Designing a minibinder against a bacterial lysozyme family protein

The target is a bacterial protein of the lysozyme family, possibly one domain of a longer chain.

Target sequence: QLSVSQEVLNYQKLVNKYAKENHISEYSDYLLAIMQVETGGKGQDVMQSSESLGLAPNSLSPEASIKQACIYFSQMVTKMKREDSDIESVVQSYNYGSGFLDYVIKNGKKYSYELATTFAKEKSGGRKVPYHNEIAAIKGYWRYAYGNQFYVLLVKQYLKQEAPKFDDKIVQKIMD

Starting minibinder, 64 residues: VNAFTPAERAYVDKHGRRDGRYFAAALRRTGRSVEDFSEDELEALYAAFLEENGDKLNTPEFFQ

Predicted complex (target, then binder):
Amino acid sequence: QLSVSQEVLNYQKLVNKYAKENHISEYSDYLLAIMQVETGGKGQDVMQSSESLGLAPNSLSPEASIKQACIYFSQMVTKMKREDSDIESVVQSYNYGSGFLDYVIKNGKKYSYELATTFAKEKSGGRKVPYHNEIAAIKGYWRYAYGNQFYVLLVKQYLKQEAPKFDDKIVQKIMD
Amino acid sequence: VNAFTPAERAYVDKHGRRDGRYFAAALRRTGRSVEDFSEDELEALYAAFLEENGDKLNTPEFFQ
Repeated sequence: QLSVSQEVLNYQKLVNKYAKENHISEYSDYLLAIMQVETGGKGQDVMQSSESLGLAPNSLSPEASIKQACIYFSQMVTKMKREDSDIESVVQSYNYGSGFLDYVIKNGKKYSYELATTFAKEKSGGRKVPYHNEIAAIKGYWRYAYGNQFYVLLVKQYLKQEAPKFDDKIVQKIMD
Repeated sequence: VNAFTPAERAYVDKHGRRDGRYFAAALRRTGRSVEDFSEDELEALYAAFLEENGDKLNTPEFFQ
């Protein structure tokens, strides 16, 4: 398990505030992990949430970015709970856009890496780009040119170790 | 100024928040938009953009 940066920790009170306002306090650690993956807590639009408003990149102040991230995340959490999906689908959808959550719901309701790659392959027309991140080592250091198919794995690096589940070996192998 | 035009939003919906969105933003920094180009011109520019930036687009440093 990796630790989030001090810059991310400095925003913990604001994240907790807006998570509470949006009834997603149980996911505050996910929001901090997302901030770490997106920006490391640096810059202005620290959650990269301006996209959910149809704005150009980096157009929100830190507090506005956190507020909007919680609003956007909570909207997807509400749909997830209504449709009996899972939190990993919401996390991936933070990167891909909420259309991915709709896609998962129509395709068995549960997140999988295969669904994330199938969606990105279709959206990118199969176009691949280099991705020299160690999270992608086992796949040969590439991604589809549509968002980041490794996003859930990247976010989970900063979360507490969960109790073992069926696919825990995939996560453990990458983290090892 | 910060809001994307309908054409830019359509481009982002097609190509995604990272690759497509940052390409559209890069065009904006030159005073242009996706609607200023033919489809063939956009594809050539996008391919060049991805070749130059695709590896870096999903790092925290790129977004600063």

The site combines helices, loops and short strands. On the target, one side offers the acidic E38 and E51, with Q48 and a loop running from G54 to N58. The other offers R127, V129, H132, R143 and a loop from A145 to N148. All structures and effects described here come from computation, with none measured by experiment. Each candidate is built from the best design so far, the incumbent, and compared with it.

The first candidate, with D19->A and R21->E in the binder's second helix, is a far poorer predicted binder. In the incumbent, D19 forms a salt bridge with target R143 and hydrogen bonds to the backbone of Y146 and G147, while R21 lies against target E51. The candidate cannot be placed reliably. Removing a paired charge and putting an acid beside an acid are both plausible causes.

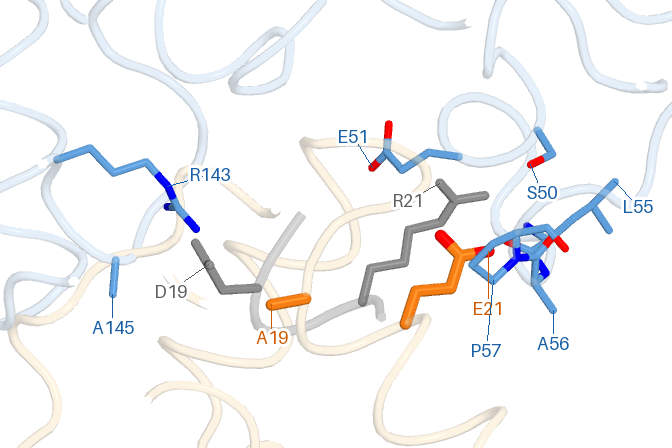
D19->A and R21->E laid onto the earlier pose near target E51 and R143, with old side chains gray, new ones orange and target residues blue. The close-ups each come from a single predicted structure, whose polar contacts are dashed; the discussion ignores those that don't recur across predictions.

R9->Q in the first helix and A47->Q in the third are together predicted to impair binding. Binder position 9 only grazes target G54 before and after, as position 47 does target R127. Such marginal contacts leave the decline unexplained.

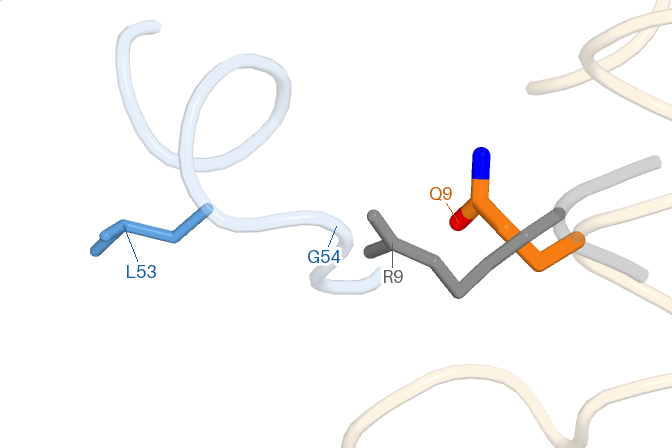
R9->Q beside target L53 and G54.

On its own, Y46->F in the third helix is predicted to be severely damaging. The tyrosine makes only glancing contact with target R127 and A145, yet without its hydroxyl no dependable complex emerges. The hydroxyl might support the binder's own structure, but the interface contacts do not say.

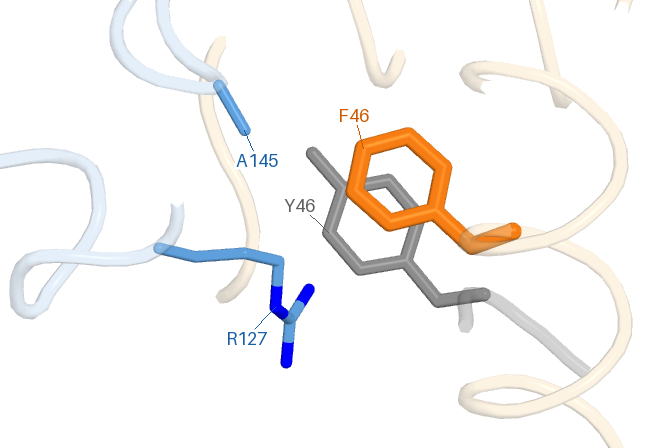
Y46->F near target R127 and A145.

A47->N with L50->R, both in the third helix, is computed to be strongly unfavorable. Binder L50 had rested on target V129 and R127, with A47 at the fringe, and the candidate has no trustworthy pose. An arginine would bring positive charge to a greasy contact beside another arginine, although the asparagine may share the blame.

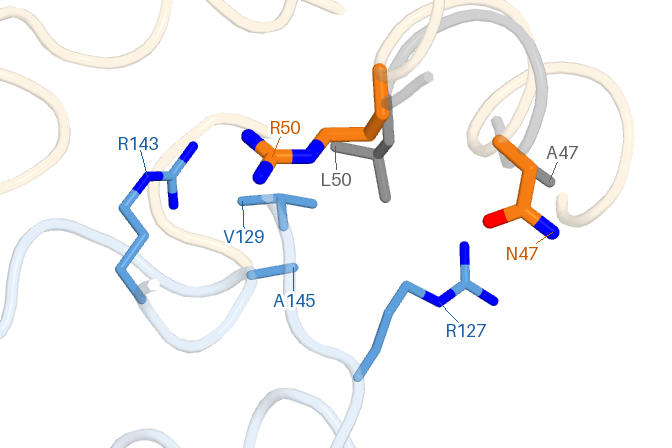
L50->R and A47->N laid onto the earlier pose, with target R127, V129, R143 and A145.

Combining N2->F in the N-terminal loop with K14->Y in the first helix gives a poorer predicted binder. Position 2 keeps its backbone hydrogen bond to target A56 and leans on that residue instead of S59, but binder F4 loses its backbone bond to target G54. Y14 remains peripheral, near target K123. The new ring may disturb how the loop lies.

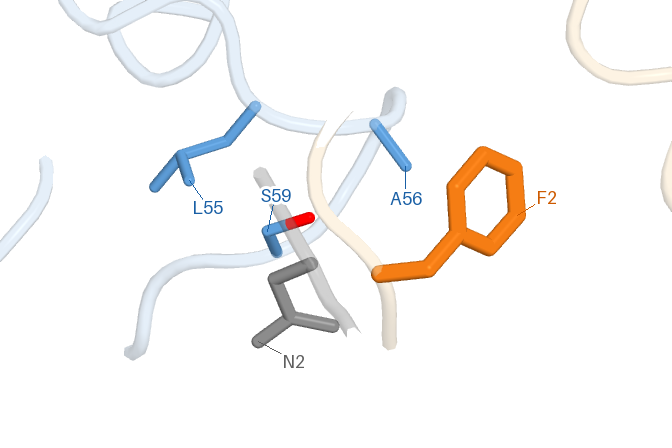
N2->F beside target L55, A56 and S59.

A3->T in that loop and R18->Q in the second helix are predicted to be tolerated, with essentially no change. Threonine skims target G54 and L55 as alanine did. Glutamine stays against target G147 but gives up the salt bridge to E38, which suggests that this bridge is dispensable, perhaps because binder R17 also pairs with E38 in the incumbent.

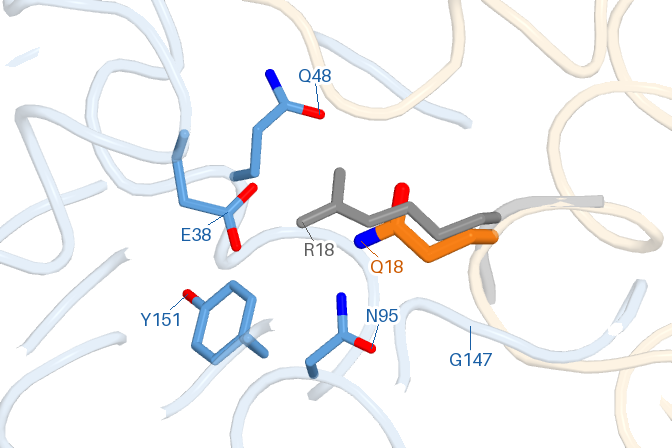
R18->Q with target E38, Q48, N95 and G147.

D19->G together with Y46->R is predicted to impair binding severely. Glycine removes the binder carboxylate that held target R143 and the nearby backbone, and arginine puts a positive charge near target R127. No convincing arrangement is found, and either replacement could be responsible.

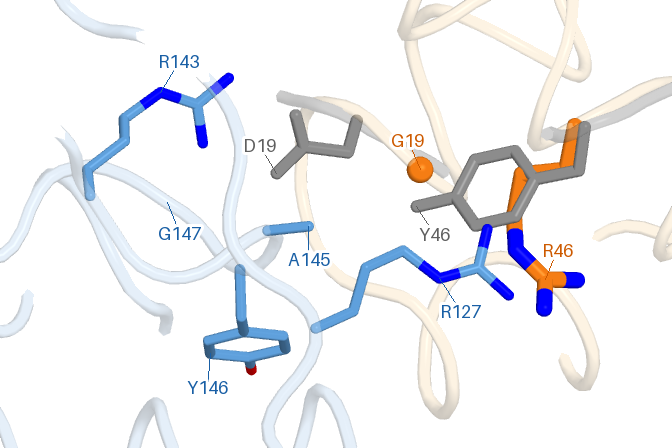
D19->G and Y46->R laid onto the earlier pose, with target R127, R143, Y146 and G147.

R21->W, paired with Q64->W at the binder's C-terminus, is predicted to be advantageous. W21 loses the arginine's hydrogen bond to target S50, keeps the one to the L55 backbone, and spreads across Q48, S50, E51, A56 and P57. Binder R9 and V12 also settle against target G54 and E51. W64 has no persistent partner, whereas glutamine touched target K42. The broad ring at 21 is a tempting explanation, but it is not tested alone. Both replacements enter the new incumbent.

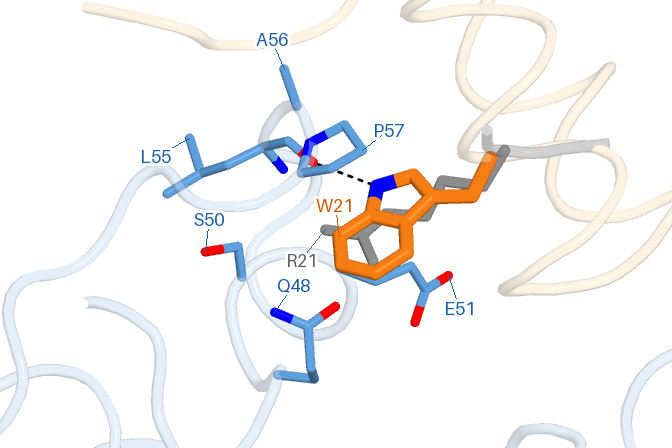
R21->W among target Q48, S50, E51, L55, A56 and P57.

With L50->F and D55->A in the third helix, the candidate is a much poorer predicted binder. Binder D55 had sat against target P130 and hydrogen bonded to both the side chain and backbone of H132. Alanine has no side-chain oxygen for this, and phenylalanine may crowd target V129. The pose is too uncertain to separate the effects.

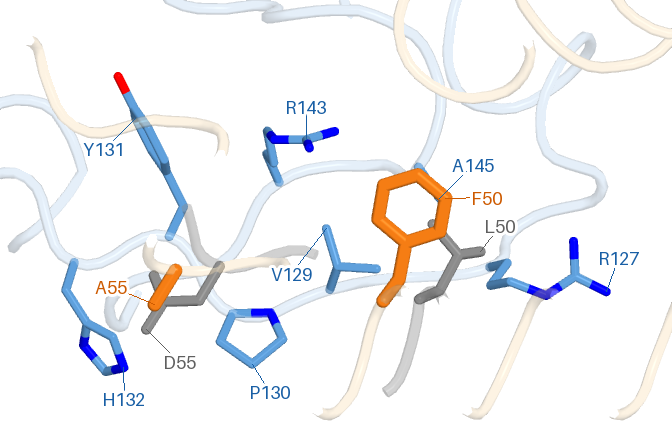
D55->A and L50->F with target R127, V129, P130 and H132.

A47->E plus the reversion W64->Q is computed to be unfavorable. Binder E47 gains a salt bridge to target R127, and neither residue at 64 holds the target consistently. Meanwhile binder D19 loses its hydrogen bond to the target G147 backbone. An added salt bridge evidently does not guarantee a better design.

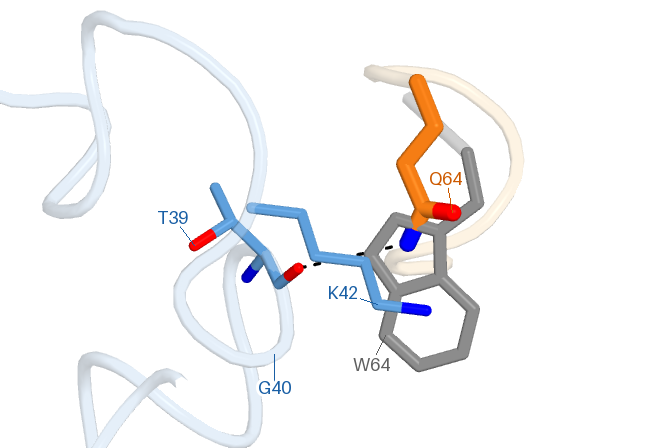
W64->Q near target T39, G40 and K42.

F4->L in the N-terminal loop, along with D55->E, is predicted to be highly damaging. Leucine preserves the backbone bond to target G54. Glutamate still reaches the target H132 side chain but misses its backbone, and binder R17 and D19 lose bonds to the backbone of target Y94 and G147. The longer acid may shift the binder, though the leucine could also contribute.

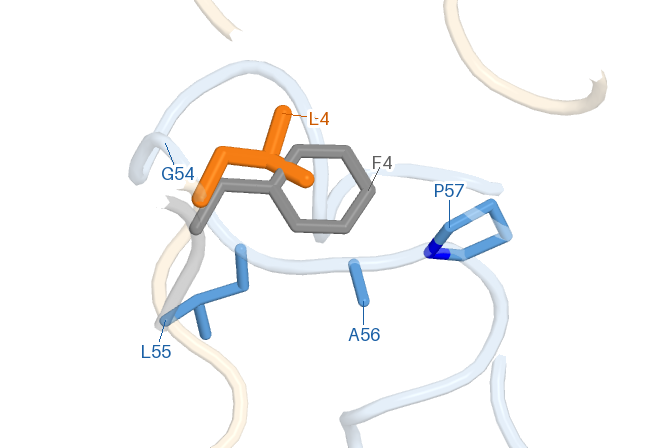
F4->L against target G54, L55, A56 and P57.

The single replacement Y22->R in the second helix yields a far poorer predicted binder. Like tyrosine, arginine hydrogen bonds to target Q48 and touches P57. Elsewhere, binder R17 and R18 form salt bridges with target E51, while R17 loses the Q48 backbone and the first helix loosens from G54 and E51. A rigid ring against proline probably seats the binder in a way a flexible chain cannot.

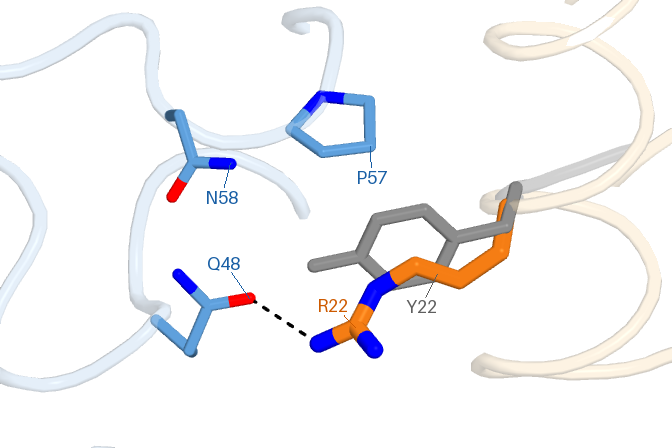
Y22->R with target Q48, P57 and N58.

Making D19->Q and D55->E together is computed to be very unfavorable. This time E55 keeps both bonds to target H132. Q19 retains the target G147 backbone but loses the R143 salt bridge and the bond to Y146, and binder L50 leaves target V129. The missing charge at 19 is a reasonable suspect, though not an isolated one.

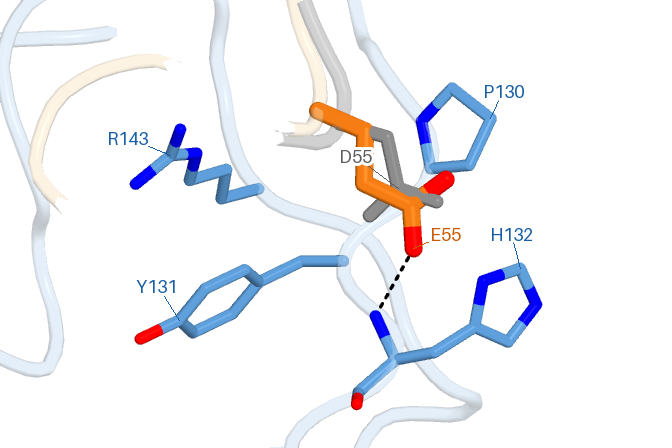
D55->E beside target P130, Y131, H132 and R143.

W21->A and T30->K, both in the second helix, are predicted to improve binding. Of the tryptophan's broad footprint, alanine keeps only target P57, and position 30 stays off the interface. Binder F4 now meets target P57, and binder R17 gains a salt bridge to E51 and contact with Y96. Less bulk may let the neighbors settle, or lysine may help indirectly; either way, a large residue at 21 is not required. This candidate becomes the incumbent.

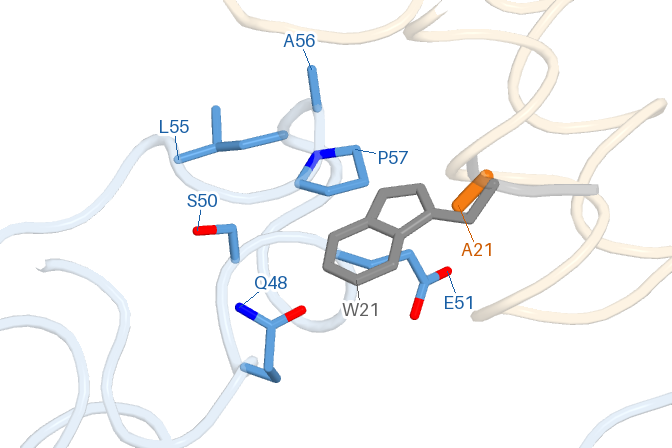
W21->A among target Q48, S50, E51, L55, A56 and P57.

The pair D19->H and L50->F is predicted to be very damaging. Histidine cannot supply the negative charge that faced target R143, and phenylalanine again enlarges the side chain facing target R127 and V129. With no credible pose, these remain inferences from the incumbent.

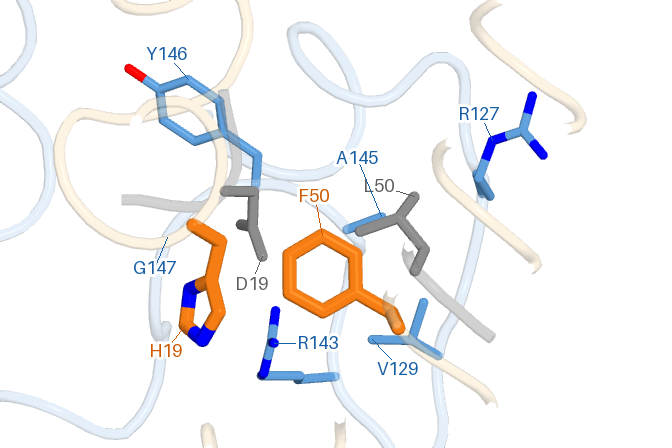
D19->H and L50->F with target R127, V129, R143, Y146 and G147.

A3->Y alone makes a better predicted binder. Where alanine hardly reached the target, tyrosine lies against L55 and A56 and forms a backbone hydrogen bond with G54, while binder N2 and F4 give up their backbone bonds. Farther away, binder Y22 and F63 meet target N58, and W64 bonds to the target T39 backbone. The ring seems to give the loop a nonpolar hold that the smaller alanine and threonine lacked. Y3 is carried into the new incumbent.

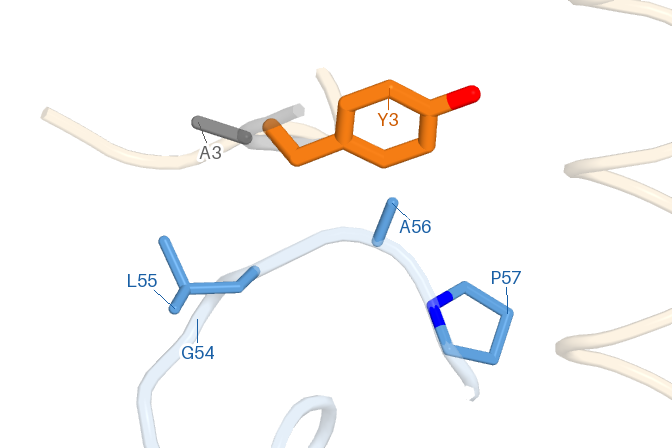
A3->Y against target G54, L55, A56 and P57.

F63->T in the C-terminal loop is predicted to impair binding greatly. Phenylalanine spans target T39, Q48 and N58, whereas threonine makes no lasting contact. Binder Y22 also loses target N58, and W64 its bond to T39. The ring probably anchors the tail and supports its neighbors.

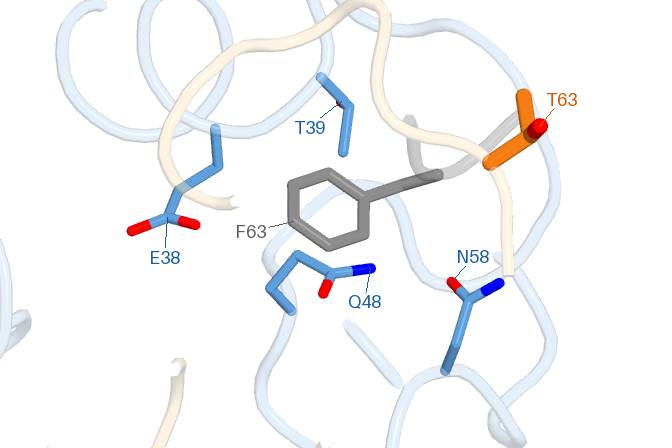
F63->T with target E38, T39, Q48 and N58.

By itself, E43->Q in the third helix is computed to be sharply unfavorable. The salt bridge to target R127 disappears, and binder L50 loses contact with that arginine too. Since the amide is nearly the same size as the acid, charge is the likely requirement, perhaps holding R127 where the leucine can reach it.

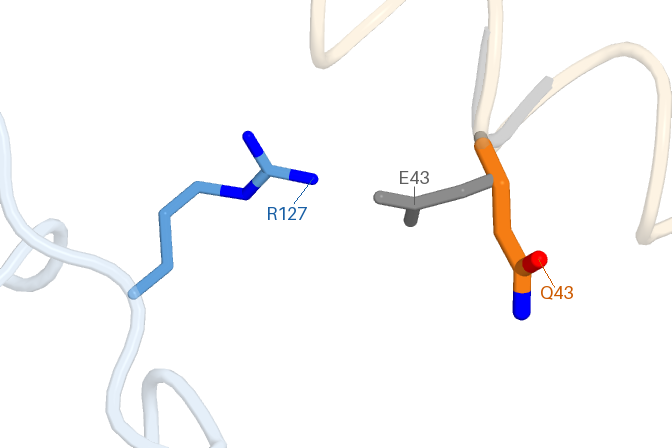
E43->Q facing target R127.

Y22->W with D55->Y produces a much poorer predicted binder. Tryptophan still covers target P57 and N58 but loses the hydrogen bond to Q48. Y55 stays against target P130 and H132 without either hydrogen bond. Both positions keep surface contact and forfeit polar bonds, so either or both may account for the loss.

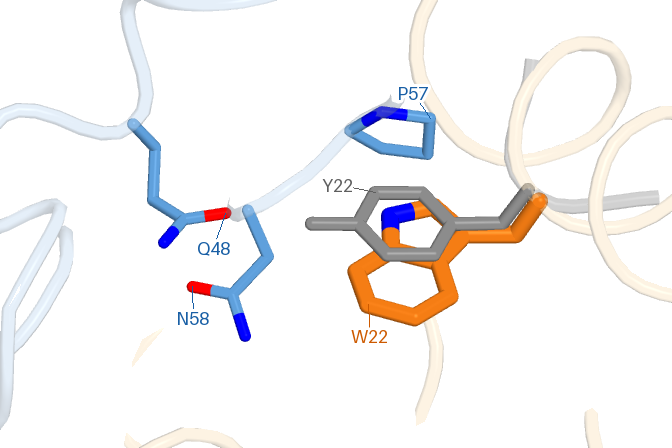
Y22->W with target Q48, P57 and N58.

The best design overall carries A3->Y, R21->A, T30->K and Q64->W. It is a far better predicted binder than the start, and its interface is modelled with confidence.

Final sequence: VNYFTPAERAYVDKHGRRDGAYFAAALRRKGRSVEDFSEDELEALYAAFLEENGDKLNTPEFFW

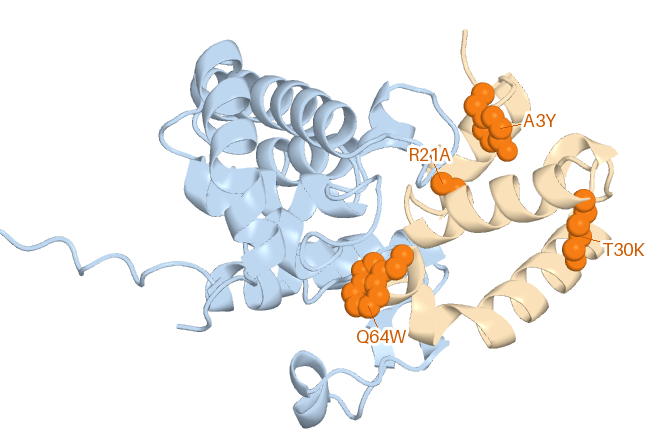
The final complex, with the target pale blue, the binder pale orange and side chains that differ from the start as orange spheres.

The predictions favor acids facing this target's arginines and aromatic rings along its loops. The clearest evidence comes from single replacements in the binder: glutamate at 43 for target R127, tyrosine at 3 against L55 and A56, tyrosine at 22 for Q48 and P57, and phenylalanine at 63 across T39, Q48 and N58. Tyrosine at 46 is also preferred over phenylalanine, for reasons its contacts do not reveal.

They also favor keeping binder D19 for target R143 and the adjoining loop backbone, L50 against V129, and D55 for H132. Every candidate altering these fares much worse, although each carries a second replacement. Binder R17 reaches target E51 and the Y94 backbone but is never varied. Position 21 can be small, the salt bridge from R18 appears optional, and the separate contributions of K30 and W64 are unresolved.

What the predictions discourage is neutralizing the acids at 19 and 43, changing the length or character of the one at 55, putting a ring or positive charge at 50, and removing the rings at 22 and 63. Extra salt bridges appear in several poorer candidates, so they are no substitute for preserving these contacts.